User: The bacterial acyl-CoA thioester hydrolase poses a mixed problem. One of its strands, around Arg51 to Phe57, has backbone groups free to pair with another strand, while the helix beside it shows greasy and aromatic side chains such as Tyr23 and Leu27. A binder has to satisfy both, plus a charge at Asp16. I have these two chains, each numbered from its first residue.
Target: MSVHRVRGVVAFHETDASGLYHYTNALKWAENAEHVLYRSVGLPVAGFPRRTVRASFERPLADGAEYVVELRVEALGNTSITYGWRILEAEHVAVSGAHTVVHLDDSGKPCRVPDVLRAVLRDLMDDPA
Starting binder: MKKTQTFNLTLKDGRKVTVEIIKEGKRYTIDAEDSDGTSYSLTGDFSDLEAIKIALNLFENLN

Folding the sequences together gives this model.
Amino acid sequence: MSVHRVRGVVAFHETDASGLYHYTNALKWAENAEHVLYRSVGLPVAGFPRRTVRASFERPLADGAEYVVELRVEALGNTSITYGWRILEAEHVAVSGAHTVVHLDDSGKPCRVPDVLRAVLRDLMDDPA
Amino acid sequence: MKKTQTFNLTLKDGRKVTVEIIKEGKRYTIDAEDSDGTSYSLTGDFSDLEAIKIALNLFENLN
Repeated sequence: MSVHRVRGVVAFHETDASGLYHYTNALKWAENAEHVLYRSVGLPVAGFPRRTVRASFERPLADGAEYVVELRVEALGNTSITYGWRILEAEHVAVSGAHTVVHLDDSGKPCRVPDVLRAVLRDLMDDPA
Repeated sequence: MKKTQTFNLTLKDGRKVTVEIIKEGKRYTIDAEDSDGTSYSLTGDFSDLEAIKIALNLFENLN
């Protein structure tokens, strides 16, 4: 209820010669899960560059592996958002991480996260009453 | 024992980037930060080759 889930399958072109995914593709899967939120409210994805990224890799994923990205909002500022996320294969955590993005206007300056997006993000925050 | 390699690089646009490859036992941490403050920190039980590939990929993504 307070987590955003996006399912995927490791594509062959996301793997290297060993048949295991390139680790930086996990960062792209987390970013894609975030972009689903922006598209759901009619926002372009381009205005939210990464400022910080951290990830811990616990197990590899092979070509054809089915995964789920679970995304939560850890912090919501005026111009910034911190997402926390996990990537699971069959209920086991393969990768965990977090990233902070800054919302930029067309001139590249930080600007307020739009209210329509804030409503969606609040539903993904841990805010026990 | 902890082993650290540090690379100080200049991107095409003139920004400075520090890349650190830190190995402690089987565990690697690869840190990259540019002069604008954008940073990555990736950790895992990588092979030596995997750690180098990650470091190069992060540098390419910043450049």
How does the starting binder approach the site?

Advisor: It lays its fourth strand along the target strand. Binder Ser39, Ser41 and Thr43 make backbone-to-backbone hydrogen bonds there, while Tyr40 and Leu42 reach the target's Leu27 and its neighbours. Phe46, in a loop, and the helix from Glu50 to Asn57 cover the target's Tyr23 and Thr24, and Lys53 forms a salt bridge with Asp16. Every structure and every verdict on binding here is computed; nothing has been measured. Each mutant is compared with the incumbent, the best design so far, and replaces it only if it is predicted to do better.

User: Start with the loop. Phe46 packs against both Tyr23 and Phe57 of the target. What does Phe46→Ile do?

Advisor: The mutant is expected to be a much weaker binder, so the incumbent stays. Ile46 still rests on the target's Tyr23 but loses Phe57. A likely reason is that the smaller, non-aromatic side chain cannot cover both rings.

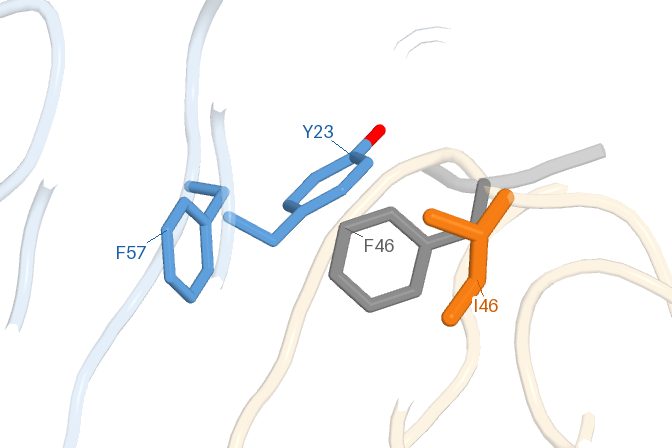
Phe46→Ile beside the target's Tyr23 and Phe57, with the old side chain in gray, the new one in orange and the target in blue. Only one of the repeated predictions is pictured each time, with dashes for its possible hydrogen bonds; the discussion ignores those that don't recur across predictions.

User: Now a double mutant: Gly44→Pro at the end of the binder's strand, and Leu58→Met on its helix. Gly44 only grazes the target's Phe57, and Leu58 only grazes Thr24.

Advisor: It is predicted to bind far more weakly, and neither edit is kept. The model cannot place this mutant reliably on the target, so there are no new contacts to read. Proline's rigid ring may disturb the strand end, but the two edits came together and the blame cannot be divided.

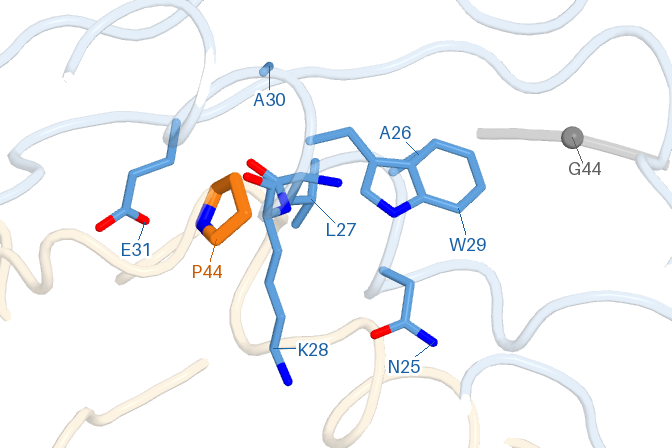
Gly44→Pro laid onto the earlier design's pose, near the target helix around Leu27 and Lys28.

User: What about Tyr40→Met with Leu58→Arg? Tyr40, on the strand, packs against the target's Leu27 and Val53; Leu58 has only its slight touch on Thr24.

Advisor: Much weaker binding is predicted, and the incumbent is unchanged. Again the mutant has no dependable position on the target. Losing the aromatic ring at 40 may matter, as may adding a charge at 58; this pair does not separate them.

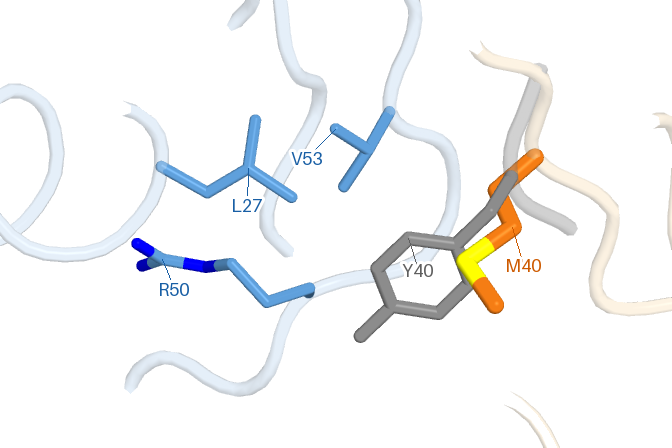
Tyr40→Met laid onto the earlier design's pose, with the target's Leu27, Arg50 and Val53.

User: Next, two neighbours on the strand: Leu42→Phe and Thr43→His. Leu42 packs on the target's Leu27, Ala55 and Phe57, and Thr43 pairs through its backbone with Ala55 and Phe57.

Advisor: This mutant is expected to be a weaker binder, though the drop is less severe than those before it. The incumbent holds. Phe42 keeps all three of Leu42's contacts, and His43 keeps the backbone bonds while also packing on the target's Ser56. The contacts therefore don't explain the loss.

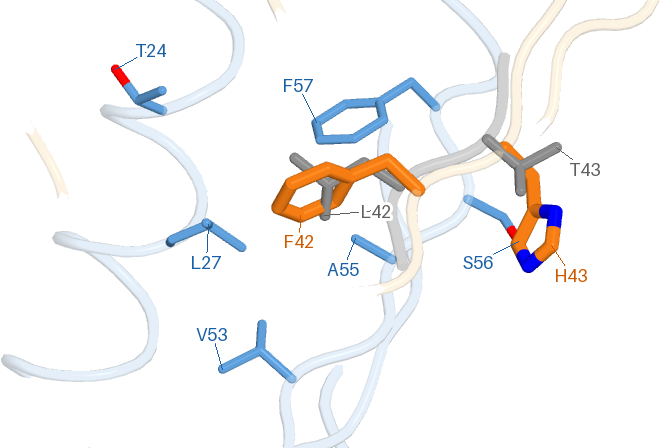
Leu42→Phe and Thr43→His against the target's Leu27, Ala55, Ser56 and Phe57.

User: On the helix, Ile54 packs against the target's Tyr23. What does Ile54→Lys do?

Advisor: Predicted binding falls sharply, and the edit is dropped. The modelled complex loses its definite arrangement, so Lys54 has no contacts to report. The probable cause is a charged chain replacing a greasy one where the binder meets an aromatic ring.

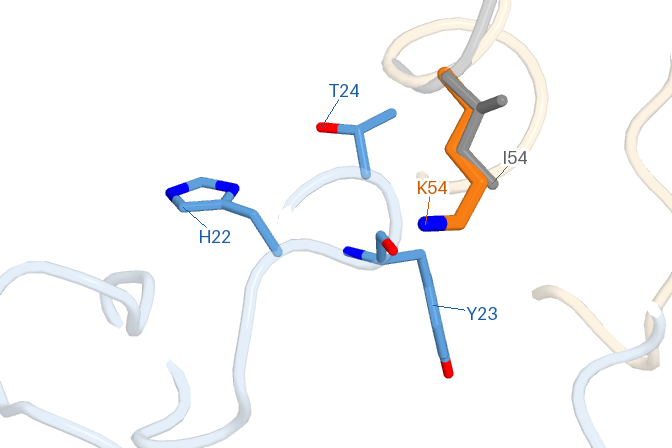
Ile54→Lys laid onto the earlier design's pose, near the target's His22, Tyr23 and Thr24.

User: Glu50, one turn earlier on that helix, also packs on the target's Tyr23. And Glu50→Lys?

Advisor: The incumbent survives this one too, since the mutant is predicted to bind far more weakly. No trustworthy pose emerges. The edit reverses the charge at 50, which may be what the site tolerates poorly, though there are no new contacts to confirm it.

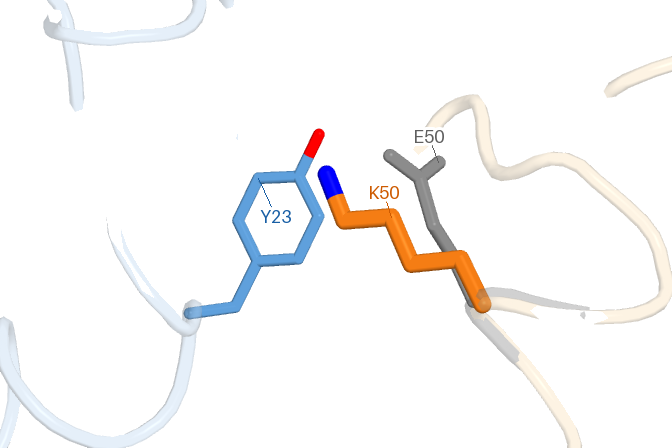
Glu50→Lys laid onto the earlier design's pose, facing the target's Tyr23.

User: Try Ser41→Ala together with Glu50→Arg. Ser41 pairs with the target's Val53 and Ala55 through its backbone, and Glu50 still lies on Tyr23.

Advisor: A much weaker binder is expected, and both edits are discarded. The prediction fails to seat the mutant convincingly. Position 50 again goes from negative to positive, but Ser41 changed as well, so this mutant alone does not assign the fault.

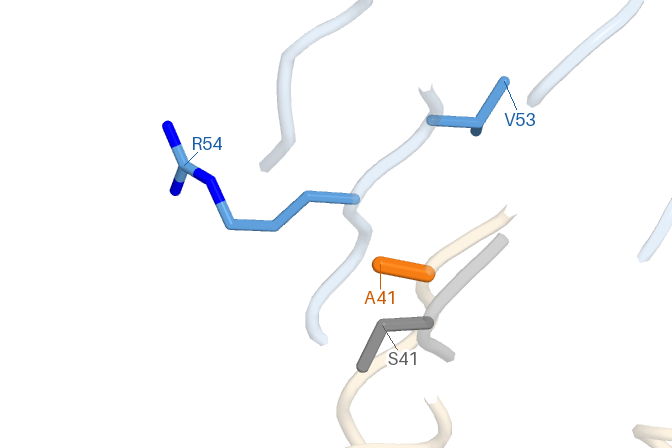
Ser41→Ala near the target's Val53 and Arg54.

User: Thr43 is joined to the target's Ala55 and Phe57 by backbone hydrogen bonds. What happens with Thr43→Pro alone?

Advisor: The mutant is predicted to bind far more weakly, and Thr43 stays. The pose is too uncertain to yield contacts. Proline has no backbone N–H to offer and bends strands, which probably makes it a poor fit in a strand that pairs with the target.

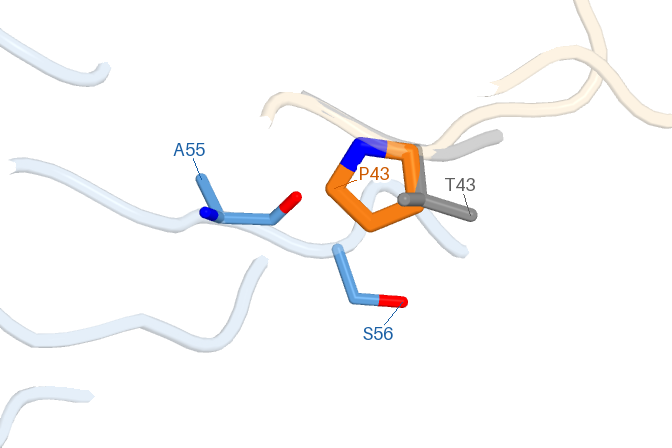
Thr43→Pro laid onto the earlier design's pose, beside the target's Ala55 and Ser56.

User: Consider Asp36→Glu with Phe46→Tyr. Asp36 makes a backbone hydrogen bond to the target's Arg51, and Phe46 covers Tyr23 and Phe57.

Advisor: Here too the expectation is a much weaker binder, so the incumbent remains. The model gives no clear seating for the pair. Both edits look mild, one adding a methylene and the other a hydroxyl, and nothing here shows which one does the harm.

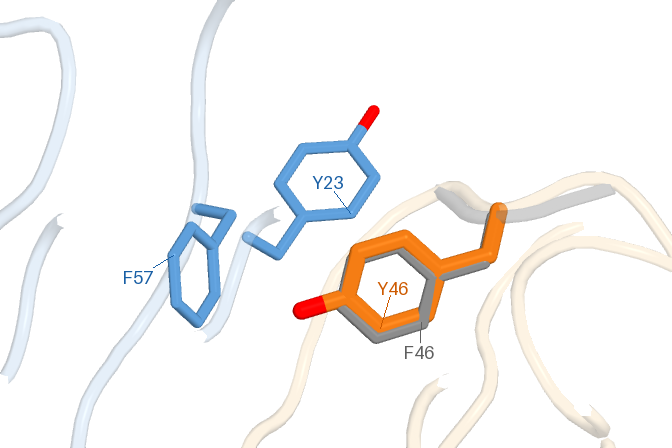
Phe46→Tyr laid onto the earlier design's pose, with the target's Tyr23 and Phe57.

User: Thr38 hydrogen-bonds to the target's Arg51 and packs on it. Would Thr38→Tyr do better with its larger surface?

Advisor: It is predicted to bind more weakly, and Thr38 is retained. Tyr38 packs on both Arg50 and Arg51 of the target but loses the hydrogen bond. Elsewhere, Lys53 loses its salt bridge with Asp16 and Asn57 its hydrogen bond to Thr24. The bulkier ring seems to gain surface at the expense of polar contacts.

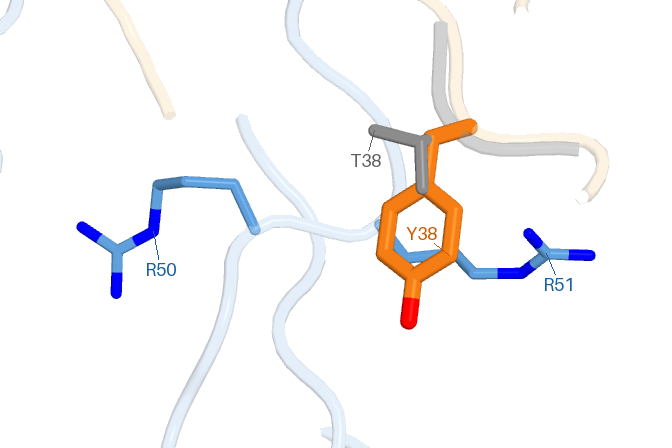
Thr38→Tyr over the target's Arg50 and Arg51.

User: Now Glu50→Arg on its own, with Glu50 still packed on the target's Tyr23 in the incumbent.

Advisor: By itself, the edit is still predicted to weaken binding greatly, and it is not kept. Arg50 does touch the target's Tyr23, but the whole binder shifts, and the contacts of Asp36 with Arg51, Lys53 with Asp16 and Asn57 with Thr24 disappear. Like the lysine mutant, this suggests that a positive charge suits position 50 badly.

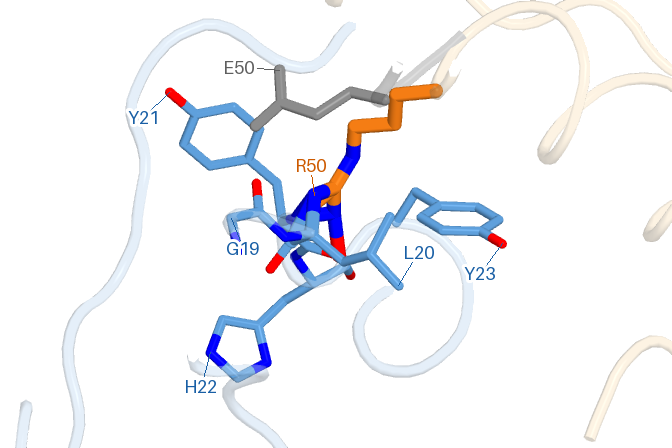
Glu50→Arg near the target's Tyr23 and the residues just before it.

User: Next, Thr38→Ser with Asn57→Lys. Thr38 bonds to and packs on the target's Arg51; Asn57, on the helix, does the same with Thr24.

Advisor: This mutant is predicted to bind about as tightly as the incumbent, which therefore stays. Ser38 only brushes the target's Arg50 and Arg51, and Lys57 packs on Thr24 without the hydrogen bond. Tyr40 also loses Leu27, and Leu42 loses Ala55. The contacts alone would suggest a loss, so they don't account for the even result.

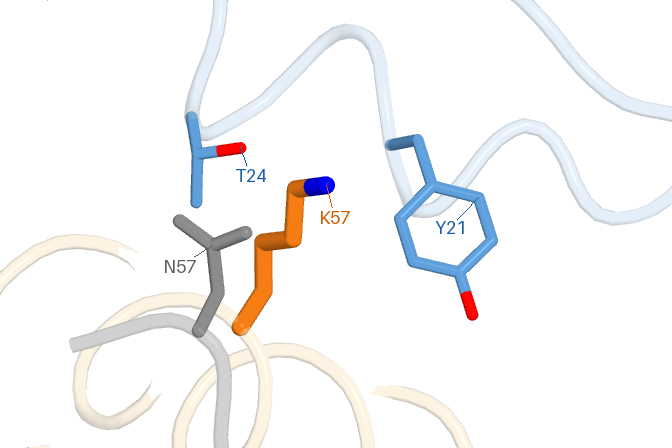
Asn57→Lys near the target's Tyr21 and Thr24.

User: Near the end of the binder, Asn61 and Leu62 have no steady contact with the target. What do Asn61→Leu and Leu62→Met do together?

Advisor: The double mutant is predicted to bind more tightly and becomes the new incumbent, carrying both edits. Leu61 now lightly touches the target's Leu27 and Lys28, while Met62 still reaches nothing. A greasy residue near Leu27 may help, but the edits were made together, so the credit stays shared.

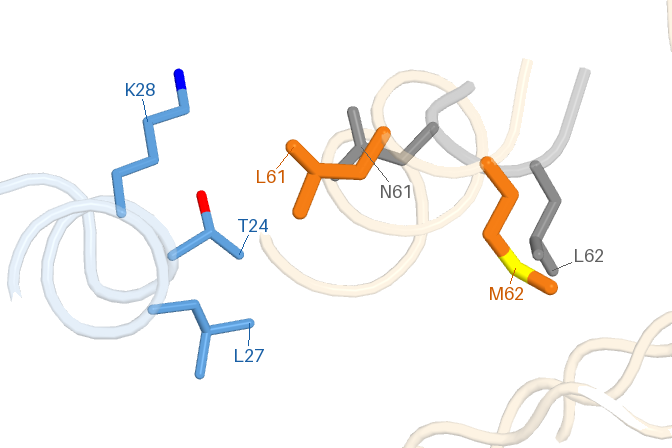
Asn61→Leu and Leu62→Met near the target's Thr24, Leu27 and Lys28.

User: In this new incumbent, Asn57 packs on the target's Thr24 but no longer shows a hydrogen bond to it. How does Asn57→Asp fare?

Advisor: Tighter binding is predicted, so Asp57 joins the incumbent alongside Leu61 and Met62. Asp57 keeps the packing and adds a hydrogen bond to the target's Thr24. That extra polar contact is the likely source of the gain.

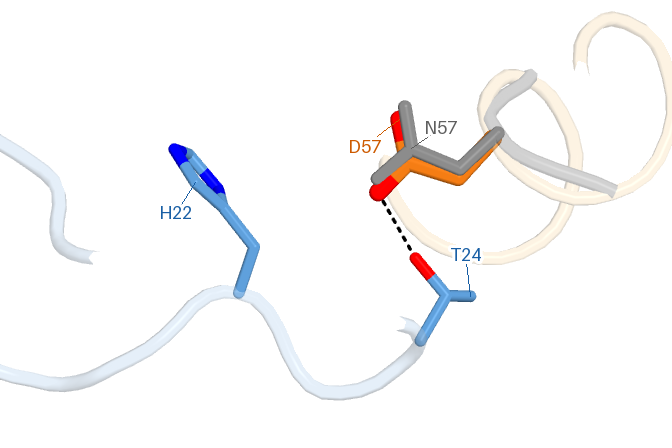
Asn57→Asp facing the target's His22 and Thr24.

User: Phe46→Tyr can now be tried alone on this incumbent, where Phe46 still packs on the target's Tyr23 and Phe57.

Advisor: The mutant is expected to be a far weaker binder, and Phe46 stays. Tyr46 keeps Phe57 but gives up Tyr23. Glu50 also loses Tyr23, and Asp57 its bond to Thr24, although Leu61 now packs on Lys28. The added hydroxyl probably sits poorly between the two target rings.

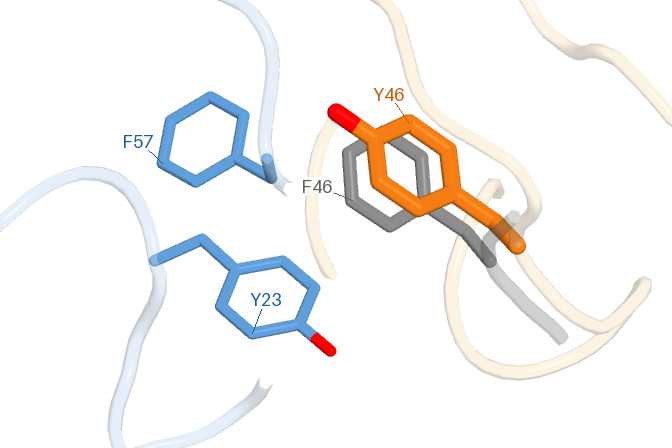
Phe46→Tyr on the later design, with the target's Tyr23 and Phe57.

User: Another pair: Gly44→Ser and Lys53→Met. Gly44 grazes the target's Phe57, and Lys53 holds the salt bridge with Asp16.

Advisor: Much weaker binding is predicted, and neither edit is carried forward. Ser44 packs on the target's Phe57 and Asp57 gains contact with His22, but Met53 touches nothing steadily. An uncharged methionine cannot replace the salt bridge, which may be the main cost, though the edits were not tested apart.

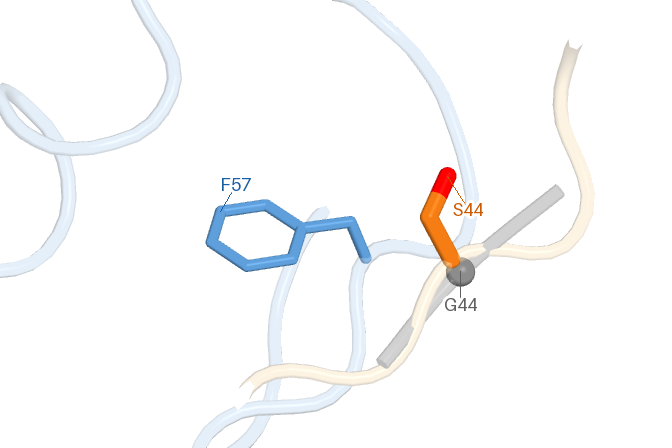
Gly44→Ser against the target's Phe57.

User: Leu61 lightly touches the target's Thr24, Leu27 and Lys28. Does its shape matter, as in Leu61→Ile?

Advisor: Apparently little: the mutant is predicted to bind about equally well, and Leu61 is kept. Ile61 brushes only Thr24. Since the leucine's contacts were faint to begin with, losing some of them may cost little.

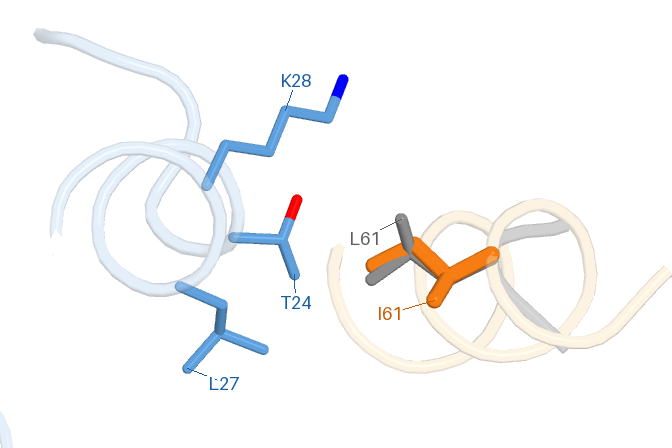
Leu61→Ile near the target's Thr24, Leu27 and Lys28.

User: And Ile54→Val, given that Ile54 packs on the target's Tyr23?

Advisor: Predicted binding is essentially level, so Ile54 remains. Val54 still packs on the target's Tyr23, though Leu42 loses Ala55 and Asp57 loses its hydrogen bond to Thr24. Both side chains are greasy, which likely explains why the swap is tolerated when lysine is not.

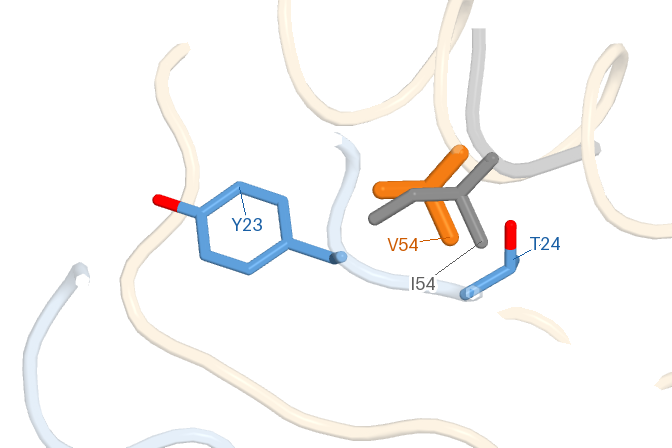
Ile54→Val beside the target's Tyr23 and Thr24.

User: Which design finishes as the best?

Advisor: The starting binder with Asn57→Asp, Asn61→Leu and Leu62→Met. It is predicted to bind far more tightly than the original, and its modelled interface is well defined.
Best design: MKKTQTFNLTLKDGRKVTVEIIKEGKRYTIDAEDSDGTSYSLTGDFSDLEAIKIALDLFELMN

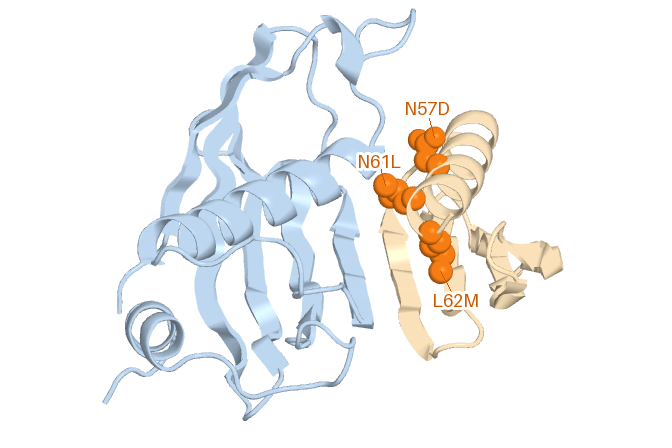
The whole final complex, target in pale blue and binder in pale orange, with the changed side chains as orange spheres.

User: So what does this target want from a binder?

Advisor: The predictions favor a strand, binder residues 39 to 43, that pairs by backbone with the target's Arg51 to Phe57. Proline at 43 is best avoided. Thr38 suits Arg51 better than a bulky tyrosine does; serine came out even, but only alongside another edit. Tyr40 and Leu42 cover the target's Leu27, and the edits tried there did worse, always with a partner.

Position 46 wants phenylalanine, which spans the target's Tyr23 and Phe57; isoleucine and tyrosine each keep only one of them. Position 50 favors glutamate over lysine or arginine. Position 54 needs a greasy side chain, isoleucine or valine, against Tyr23, and not lysine. Lysine at 53 pairs with Asp16, and its loss is a suspected rather than isolated cost.

At 57, aspartate bonding to Thr24 is the best choice seen. At 61, leucine or isoleucine serves equally well, though the benefit of leucine over asparagine was seen only together with methionine at 62. Changes at Gly44 did badly both times, again never alone, so caution there is reasonable but unproven.